# Mutating a nanobody against a DUF402 protein

The target is a DUF402 domain-containing protein from Streptosporangiaceae.

Target sequence: MSRGEVAGGVRYFRRGWDEDRGDEYAHWGTCTFYLALDPEGYAHVQVEAYAGGTVIAYDADHDEDEYGGLTYDQLDLDEFAPYEIGEREFHEALSRLRPMNRRVHEAPD

Starting nanobody, numbered sequentially along the chain: DVQLVESGGGLVQAGGSLRLSCAASGFTLSNYYMYWGRQAPGKGREWVSGITRRRGNTAYASSVKGRFTISRDNAKNTLYLQMNNLKPEDTALYYCAKHSLGFRGGLSYWGQGTQVTVSS

Predicted structure:
Amino acid sequence: MSRGEVAGGVRYFRRGWDEDRGDEYAHWGTCTFYLALDPEGYAHVQVEAYAGGTVIAYDADHDEDEYGGLTYDQLDLDEFAPYEIGEREFHEALSRLRPMNRRVHEAPD
Amino acid sequence: DVQLVESGGGLVQAGGSLRLSCAASGFTLSNYYMYWGRQAPGKGREWVSGITRRRGNTAYASSVKGRFTISRDNAKNTLYLQMNNLKPEDTALYYCAKHSLGFRGGLSYWGQGTQVTVSS
């Protein structure tokens, strides 16, 4: 069960933030976070969609790069509850996003 | 329960050096993207330098590149900023910060800051 899905365990969230990154990529604008959190509040999937159109994505297979990384924080599920969305809505939203930091892993074929 | 405590600021002449420290508690520092920011009087916060988790890749604002060096000591759970060749425009309240979401954008935590004042 170390990597397998647990029925009813993963919850999905979409949360916007009103500030830019604050770093050299601040020109990307504000960010909407898409998160898949386990029952303990740890992220399995983290996608960041910026107002300027840039998208970056993290998971166990790509958990860090020059733009940031998958959070190791135990996020507070009660704090995130107002931003919860359904699994289908989450995957539909992600299907429309084109992460720029994952294209190398998808391109060759 | 997360705390970040900056120290090492002070008054220094232009051309001088200071080393800032940020003692972290409540989390393992090397598991997060960490950065230094600063705020000059009457201005917004400016990102200065960051260090990625585990691999420790560093980045710098153009205004400080070549003069400032970010580093960390995982055994002491402490982040550092070595500041060389200081200029009056480096005068600011310096903060260290932790990003909850792998990078600044949502649930960032900042320390109270340490004042750096560079006289001409």

All structures here are modeled, and each binding outcome is predicted from them rather than measured.

## CDR2 and the middle of CDR3

What do R53N and L101F do together? The binder's R53 forms a salt bridge with target E64, rests against G69 and Y72, and hydrogen-bonds to the backbone of D63 and L70. Binder L101 sits among target F33, L35, T71 and L75.

The variant scores below the start, which remains the running best. It cannot be placed reliably on the target, so contacts do not explain the drop.

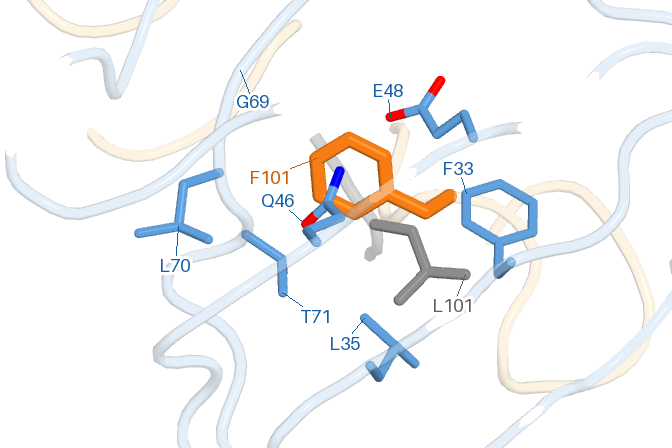
L101F is laid onto the earlier pose, with the old side chain gray, the new one orange and target residues, including F33, L35 and T71, blue. Here and below, any dashes link polar atoms that lie close in one sampled model; the text counts only contacts that most of the models share.

What happens with R53Q, H99R and F103Y? R53 holds the contacts just described, while H99 only grazes target R21 and F103 has no steady partner.

Computed binding goes up, and all three mutations are carried forward. In a shifted pose, Q53 lies against target E64 and hydrogen-bonds to the G69 backbone. R99 forms a salt bridge with target D23 and bonds to the backbone of R21, despite the like charge, while Y103 brushes target E79. New hydrogen bonds join the binder's backbone to target E64 and D73. An arginine plausibly suits the acidic loop around D23, but no single mutation can take the credit.

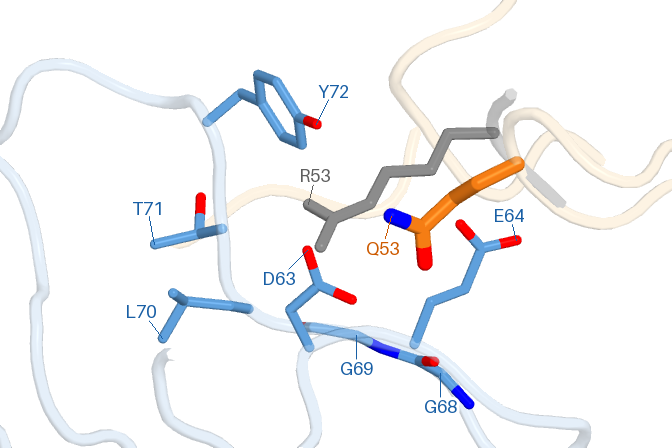
R53Q is shown near target D63, E64, G69, L70 and Y72.

How does the design respond to Q53D and R99G? These replace the glutamine beside target E64 and G69 and the arginine that reaches target R21 and D23.

It is predicted to bind far more weakly, and both mutations are dropped. No dependable pose emerges. Aspartate may be repelled by E64, and glycine cannot pair with D23, but the trial does not separate these effects.

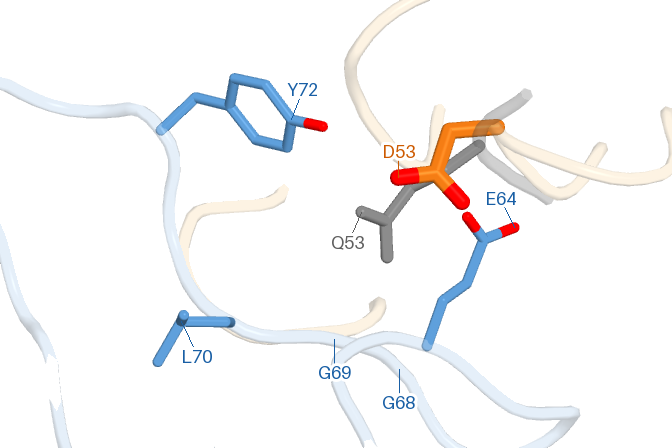
Q53D is laid onto the earlier pose near target E64, G69 and Y72.

What if R99G comes with Y35H and G102L? Binder Y35 touches target G22, R99 pairs with target D23, and G102 skims target R15, W17, E79 and F80.

This variant scores far below the running best and is set aside. Its position on the target is uncertain. Both variants containing R99G fare poorly, which suggests that the arginine matters, though crowding by L102 or the change at position 35 could contribute.

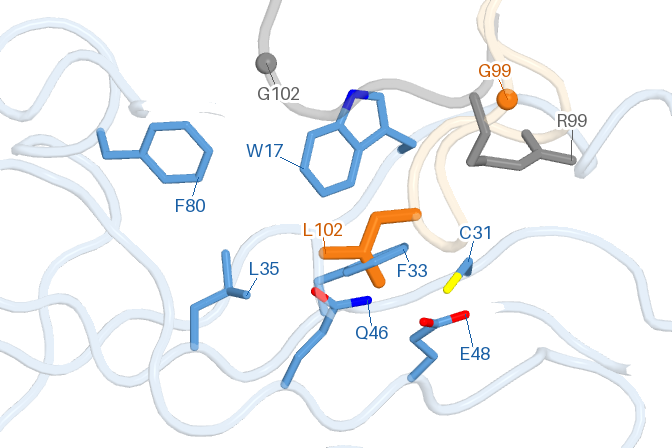
G102L and R99G are laid onto the earlier pose, with target W17, F33, L35 and F80 drawn.

What follows from R55L and N57Y? R55 leans on target E64 and bonds to it through its own backbone, whereas N57 makes no lasting contact.

The pair is expected to enhance affinity and joins the running best. L55 keeps both interactions with E64, neither of which needs a positive charge. Y57 lies across target D65 and E66, while binder T52 and Q53 gain packing against target E66 and G69, respectively. Broader coverage of this loop probably helps, although neither mutation is tested alone.

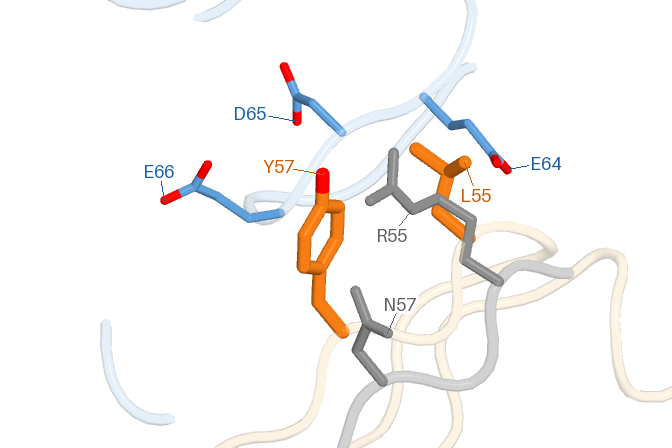
R55L and N57Y are shown beside target E64, D65 and E66.

## Around target W17 and D73

Where does G106I leave the design? The glycine's backbone hydrogen-bonds to target W17.

Computed binding goes down, so glycine stays. I106 only brushes target W17 and E19, the hydrogen bond disappears, and neighboring binder L107 loses its packing on both residues. New contacts from Q53 to target L70 and from Y103 to target E79 do not compensate. A bulky side chain seems to keep this stretch of CDR3 from settling against the target.

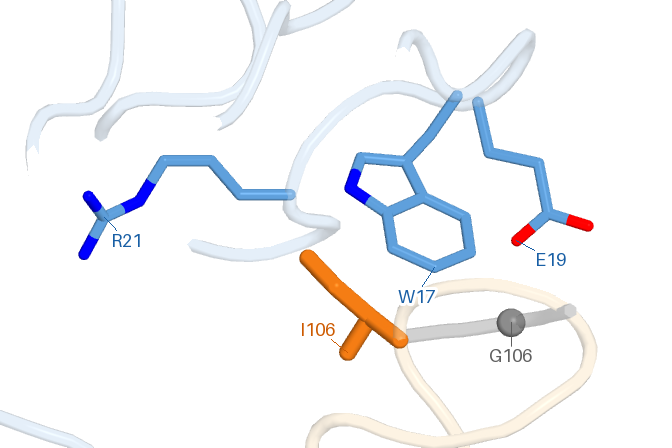
G106I is shown with target W17, E19 and R21.

What is the effect of two lysines, S100K and L107K? S100 hydrogen-bonds to target D73, and L107 nestles against target W17, E19 and F33.

The variant is predicted to bind far worse and is discarded. K100 touches D73 without a hydrogen bond or salt bridge, and K107 finds no stable partner. Binder Y32 also leaves target Y72. Even on an acidic target, added positive charge appears unable to replace a well-placed hydroxyl and hydrophobic packing.

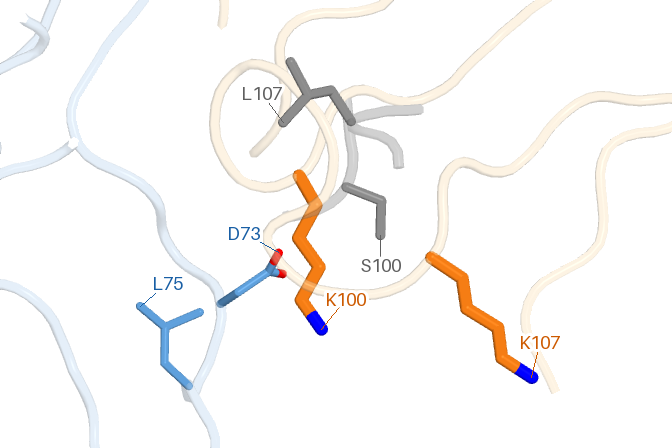
L107K and S100K are shown with target D73 and L75, the old binder laid onto the new pose.

How do R99E, G102T and G106I compare with the running best? R99 engages target R21 and D23, G102 skims target W17, E79 and F80, and the G106 backbone bonds to W17.

Together they score below it, and none is kept. The pose moves, and although T102 packs against W17, I106 hardly reaches it and E99 has no steady contact. Binder Y33, L101 and L107 lose interactions with target D23, D73 and E19, respectively. Reversing the charge beside D23 is a likely cost, but G106I already lowers computed binding alone.

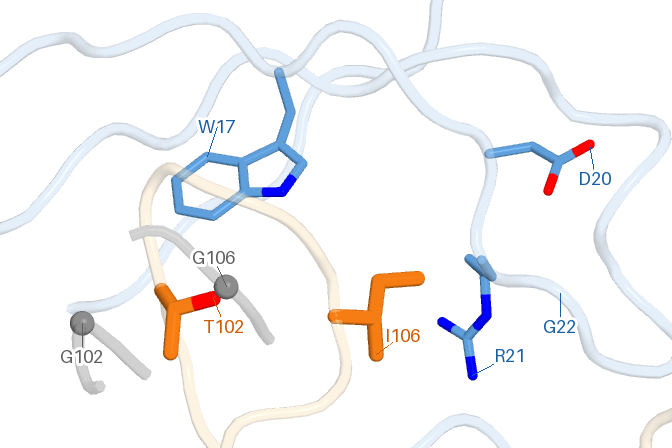
G106I and G102T are shown with target W17, D20, R21 and G22, the old binder laid onto the new pose.

What do N31I and G102H bring? N31 rests on target Y72, and G102 lies at the edge of target W17, E79 and F80.

They are expected to reduce affinity, leaving the running best unchanged. I31 still meets Y72 and H102 now touches target D73. Binder Y33 gains a hydrogen bond to target D23, while binder Y32 loses its packing on Y72. This mixed exchange gives no clear reason for the decline.

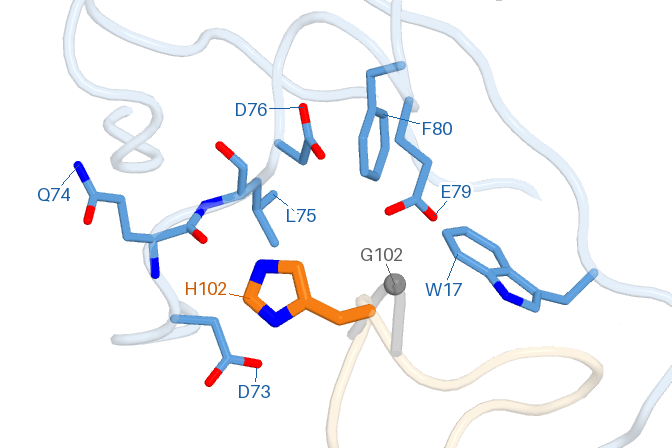
G102H is shown among target W17, D73, L75, E79 and F80.

## The target loop from D63 to D73

What does R54N do on its own? R54 forms a salt bridge with target D63, packs against and hydrogen-bonds to Y72, and uses its backbone to bond to E64.

Computed binding is about the same, and R54 is retained. N54 keeps only the backbone bond, while binder Q53 trades its packing on E64 for a bond to the target L70 backbone. The arginine's side-chain contacts may be worth little overall, perhaps because water competes for the same polar groups.

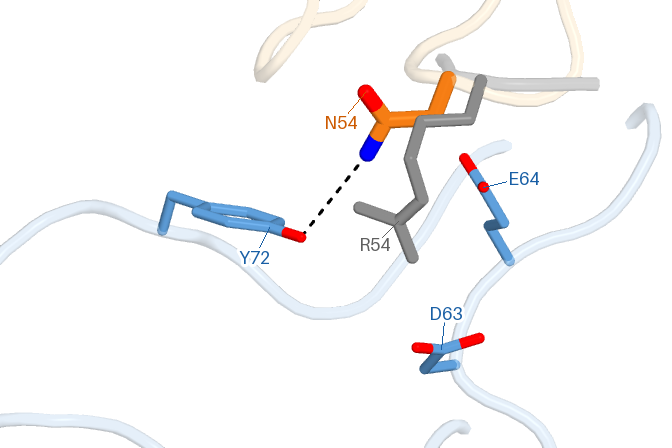
R54N is shown with target D63, E64 and Y72.

What comes of Y57K with S100D? Y57 covers target D65 and E66, and S100 hydrogen-bonds to target D73.

The design is predicted to bind more weakly, so neither mutation stays. K57 makes no lasting contact despite the acids nearby, and D100 puts a negative charge beside D73. Binder W47 and R54 also lose packing on target G22 and Y72, respectively. Lost aromatic coverage and charge repulsion could both contribute.

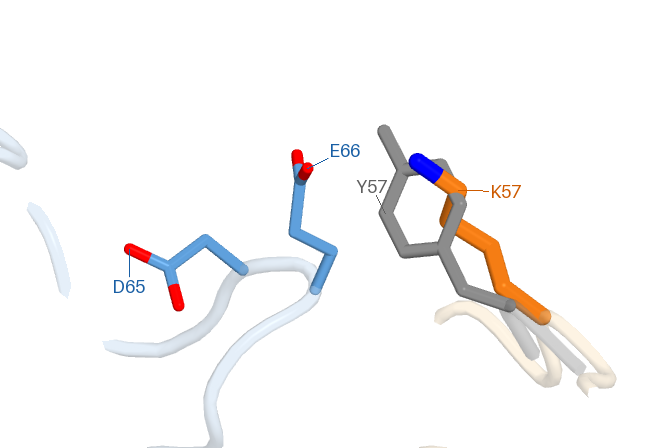
Y57K is shown beside target D65 and E66.

## The hydrophobic patch and its surroundings

How does G106L fare? It places leucine where the glycine backbone bonds to target W17.

It scores below the running best and is not adopted. As with isoleucine, the hydrogen bond vanishes, the new side chain only grazes W17, and binder L107 comes away from that ring. Two differently branched residues give the same result, suggesting that bulk itself is the difficulty.

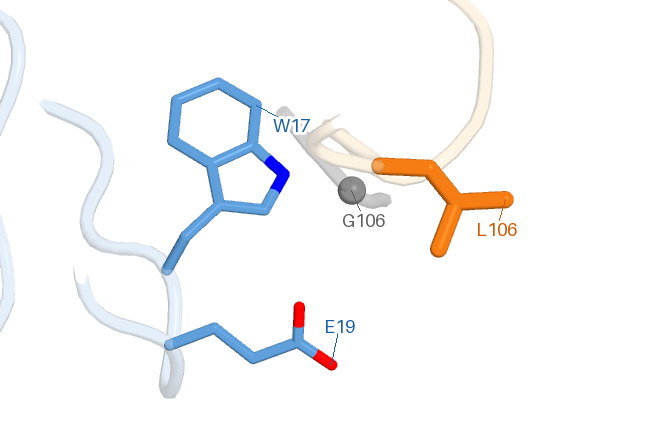
G106L is shown near target W17 and E19.

What results from Y32L, A59K and G102A? Y32 lies against target Y72 and hydrogen-bonds to D73. A59 just reaches target E24, and G102 lightly touches target W17, E79 and F80.

Computed binding goes down sharply, and all three are dropped. K59 gains a salt bridge with E24 and a hydrogen bond to target Y25. However, L32 and A102 make only glancing contacts, R99 loses its salt bridge with target D23, and the L101 backbone no longer bonds to D73. These losses probably outweigh the new interactions, whose separate value is unknown.

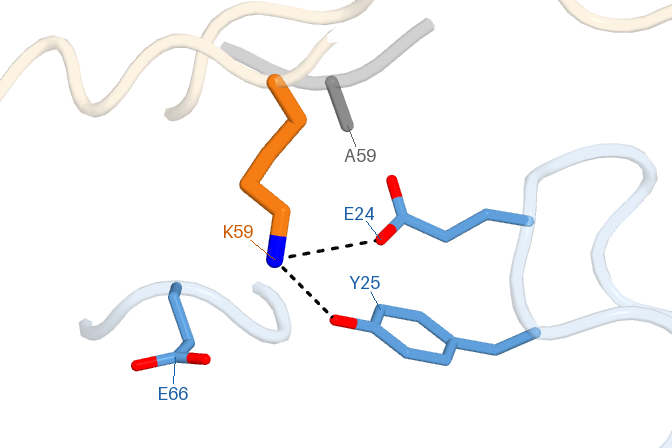
A59K is shown with target E24, Y25 and E66.

What changes with L101H? The leucine fits among target W17, F33, L35, T71 and L75, with its backbone bonded to D73.

The mutation is expected to reduce affinity, so leucine remains. H101 still touches F33 and T71 and adds hydrogen bonds to target Q46 and the G69 backbone. It gives up W17, L35 and L75, and both it and binder S100 lose their bonds to D73. This largely nonpolar patch seems better served by hydrophobic filling than by new polar bonds.

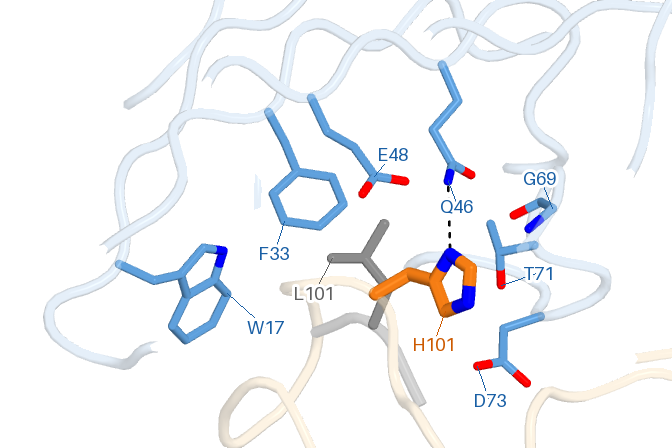
L101H is shown among target W17, F33, Q46, G69, T71 and D73.

## The loops around target R21 and E64

What does S108H do? The serine has no consistent contact with the target.

The variant is predicted to bind more tightly and becomes the running best. H108 hydrogen-bonds to the backbone of target D20 and lies against R21. Binder Y32 loses its packing on target Y72, and binder K98 its salt bridge with target D73. The larger side chain apparently gains more at this previously idle position than is lost elsewhere.

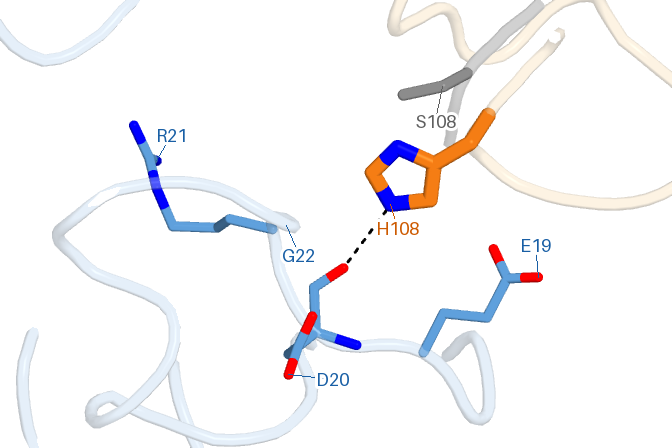
S108H is shown beside target E19, D20, R21 and G22.

How does Q53S affect the design? The glutamine lies along target E64 and G69 and hydrogen-bonds to the G69 backbone.

It scores far below the running best, so Q53 stays. S53 hydrogen-bonds to E64, and binder H108 adds a bond to the target R21 backbone, but the glutamine's packing and its G69 bond are gone. Serine is probably too short to span this site. A need for length also fits the asparagine and aspartate variants, although both carry another mutation.

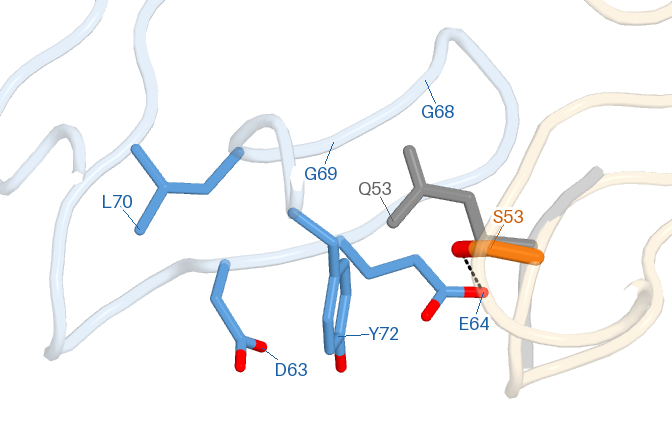
Q53S is shown with target D63, E64, G69, L70 and Y72.

## The whole interface

The overall best design carries R53Q, R55L, N57Y, H99R, F103Y and S108H. It is predicted to bind far better than the start, with a confidently modeled interface.

Its sequence: DVQLVESGGGLVQAGGSLRLSCAASGFTLSNYYMYWGRQAPGKGREWVSGITQRLGYTAYASSVKGRFTISRDNAKNTLYLQMNNLKPEDTALYYCAKRSLGYRGGLHYWGQGTQVTVSS

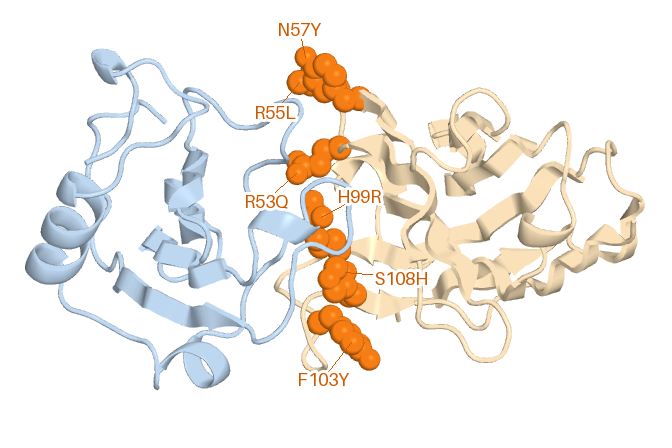
The final complex shows the target in pale blue and the binder in pale orange, with side chains that differ from the start as orange spheres.

The predictions favor hydrophobic anchors surrounded by well-placed polar groups. Binder L101 fills the patch formed by target W17, F33, L35, T71 and L75, and binder L107 covers W17 and E19. Target D73 takes hydrogen bonds from binder Y32 and S100 and from the backbone at positions 101 and 102. Along the target loop from D20 to E24, the favored arrangement is arginine at binder position 99 and histidine at 108, supported by the binder's aromatic Y33 and W47.

In CDR2, the models favor a long polar side chain at 53, with glutamine reaching the target G69 backbone, and tyrosine at 57 over target D65 and E66. Binder positions 54 and 55 bond to target E64 through their backbones and appear not to need a positive charge.

The predictions argue against bulk at binder position 106, histidine at 101 and a short side chain at 53. Less directly, from combined mutations, they discourage enlarging G102, replacing Y32, putting acids at 53, 99 or 100, and putting lysine at 57, 100 or 107. Although this site is rich in acids, the models favor close packing and preserved hydrogen bonds over simply adding positive charge.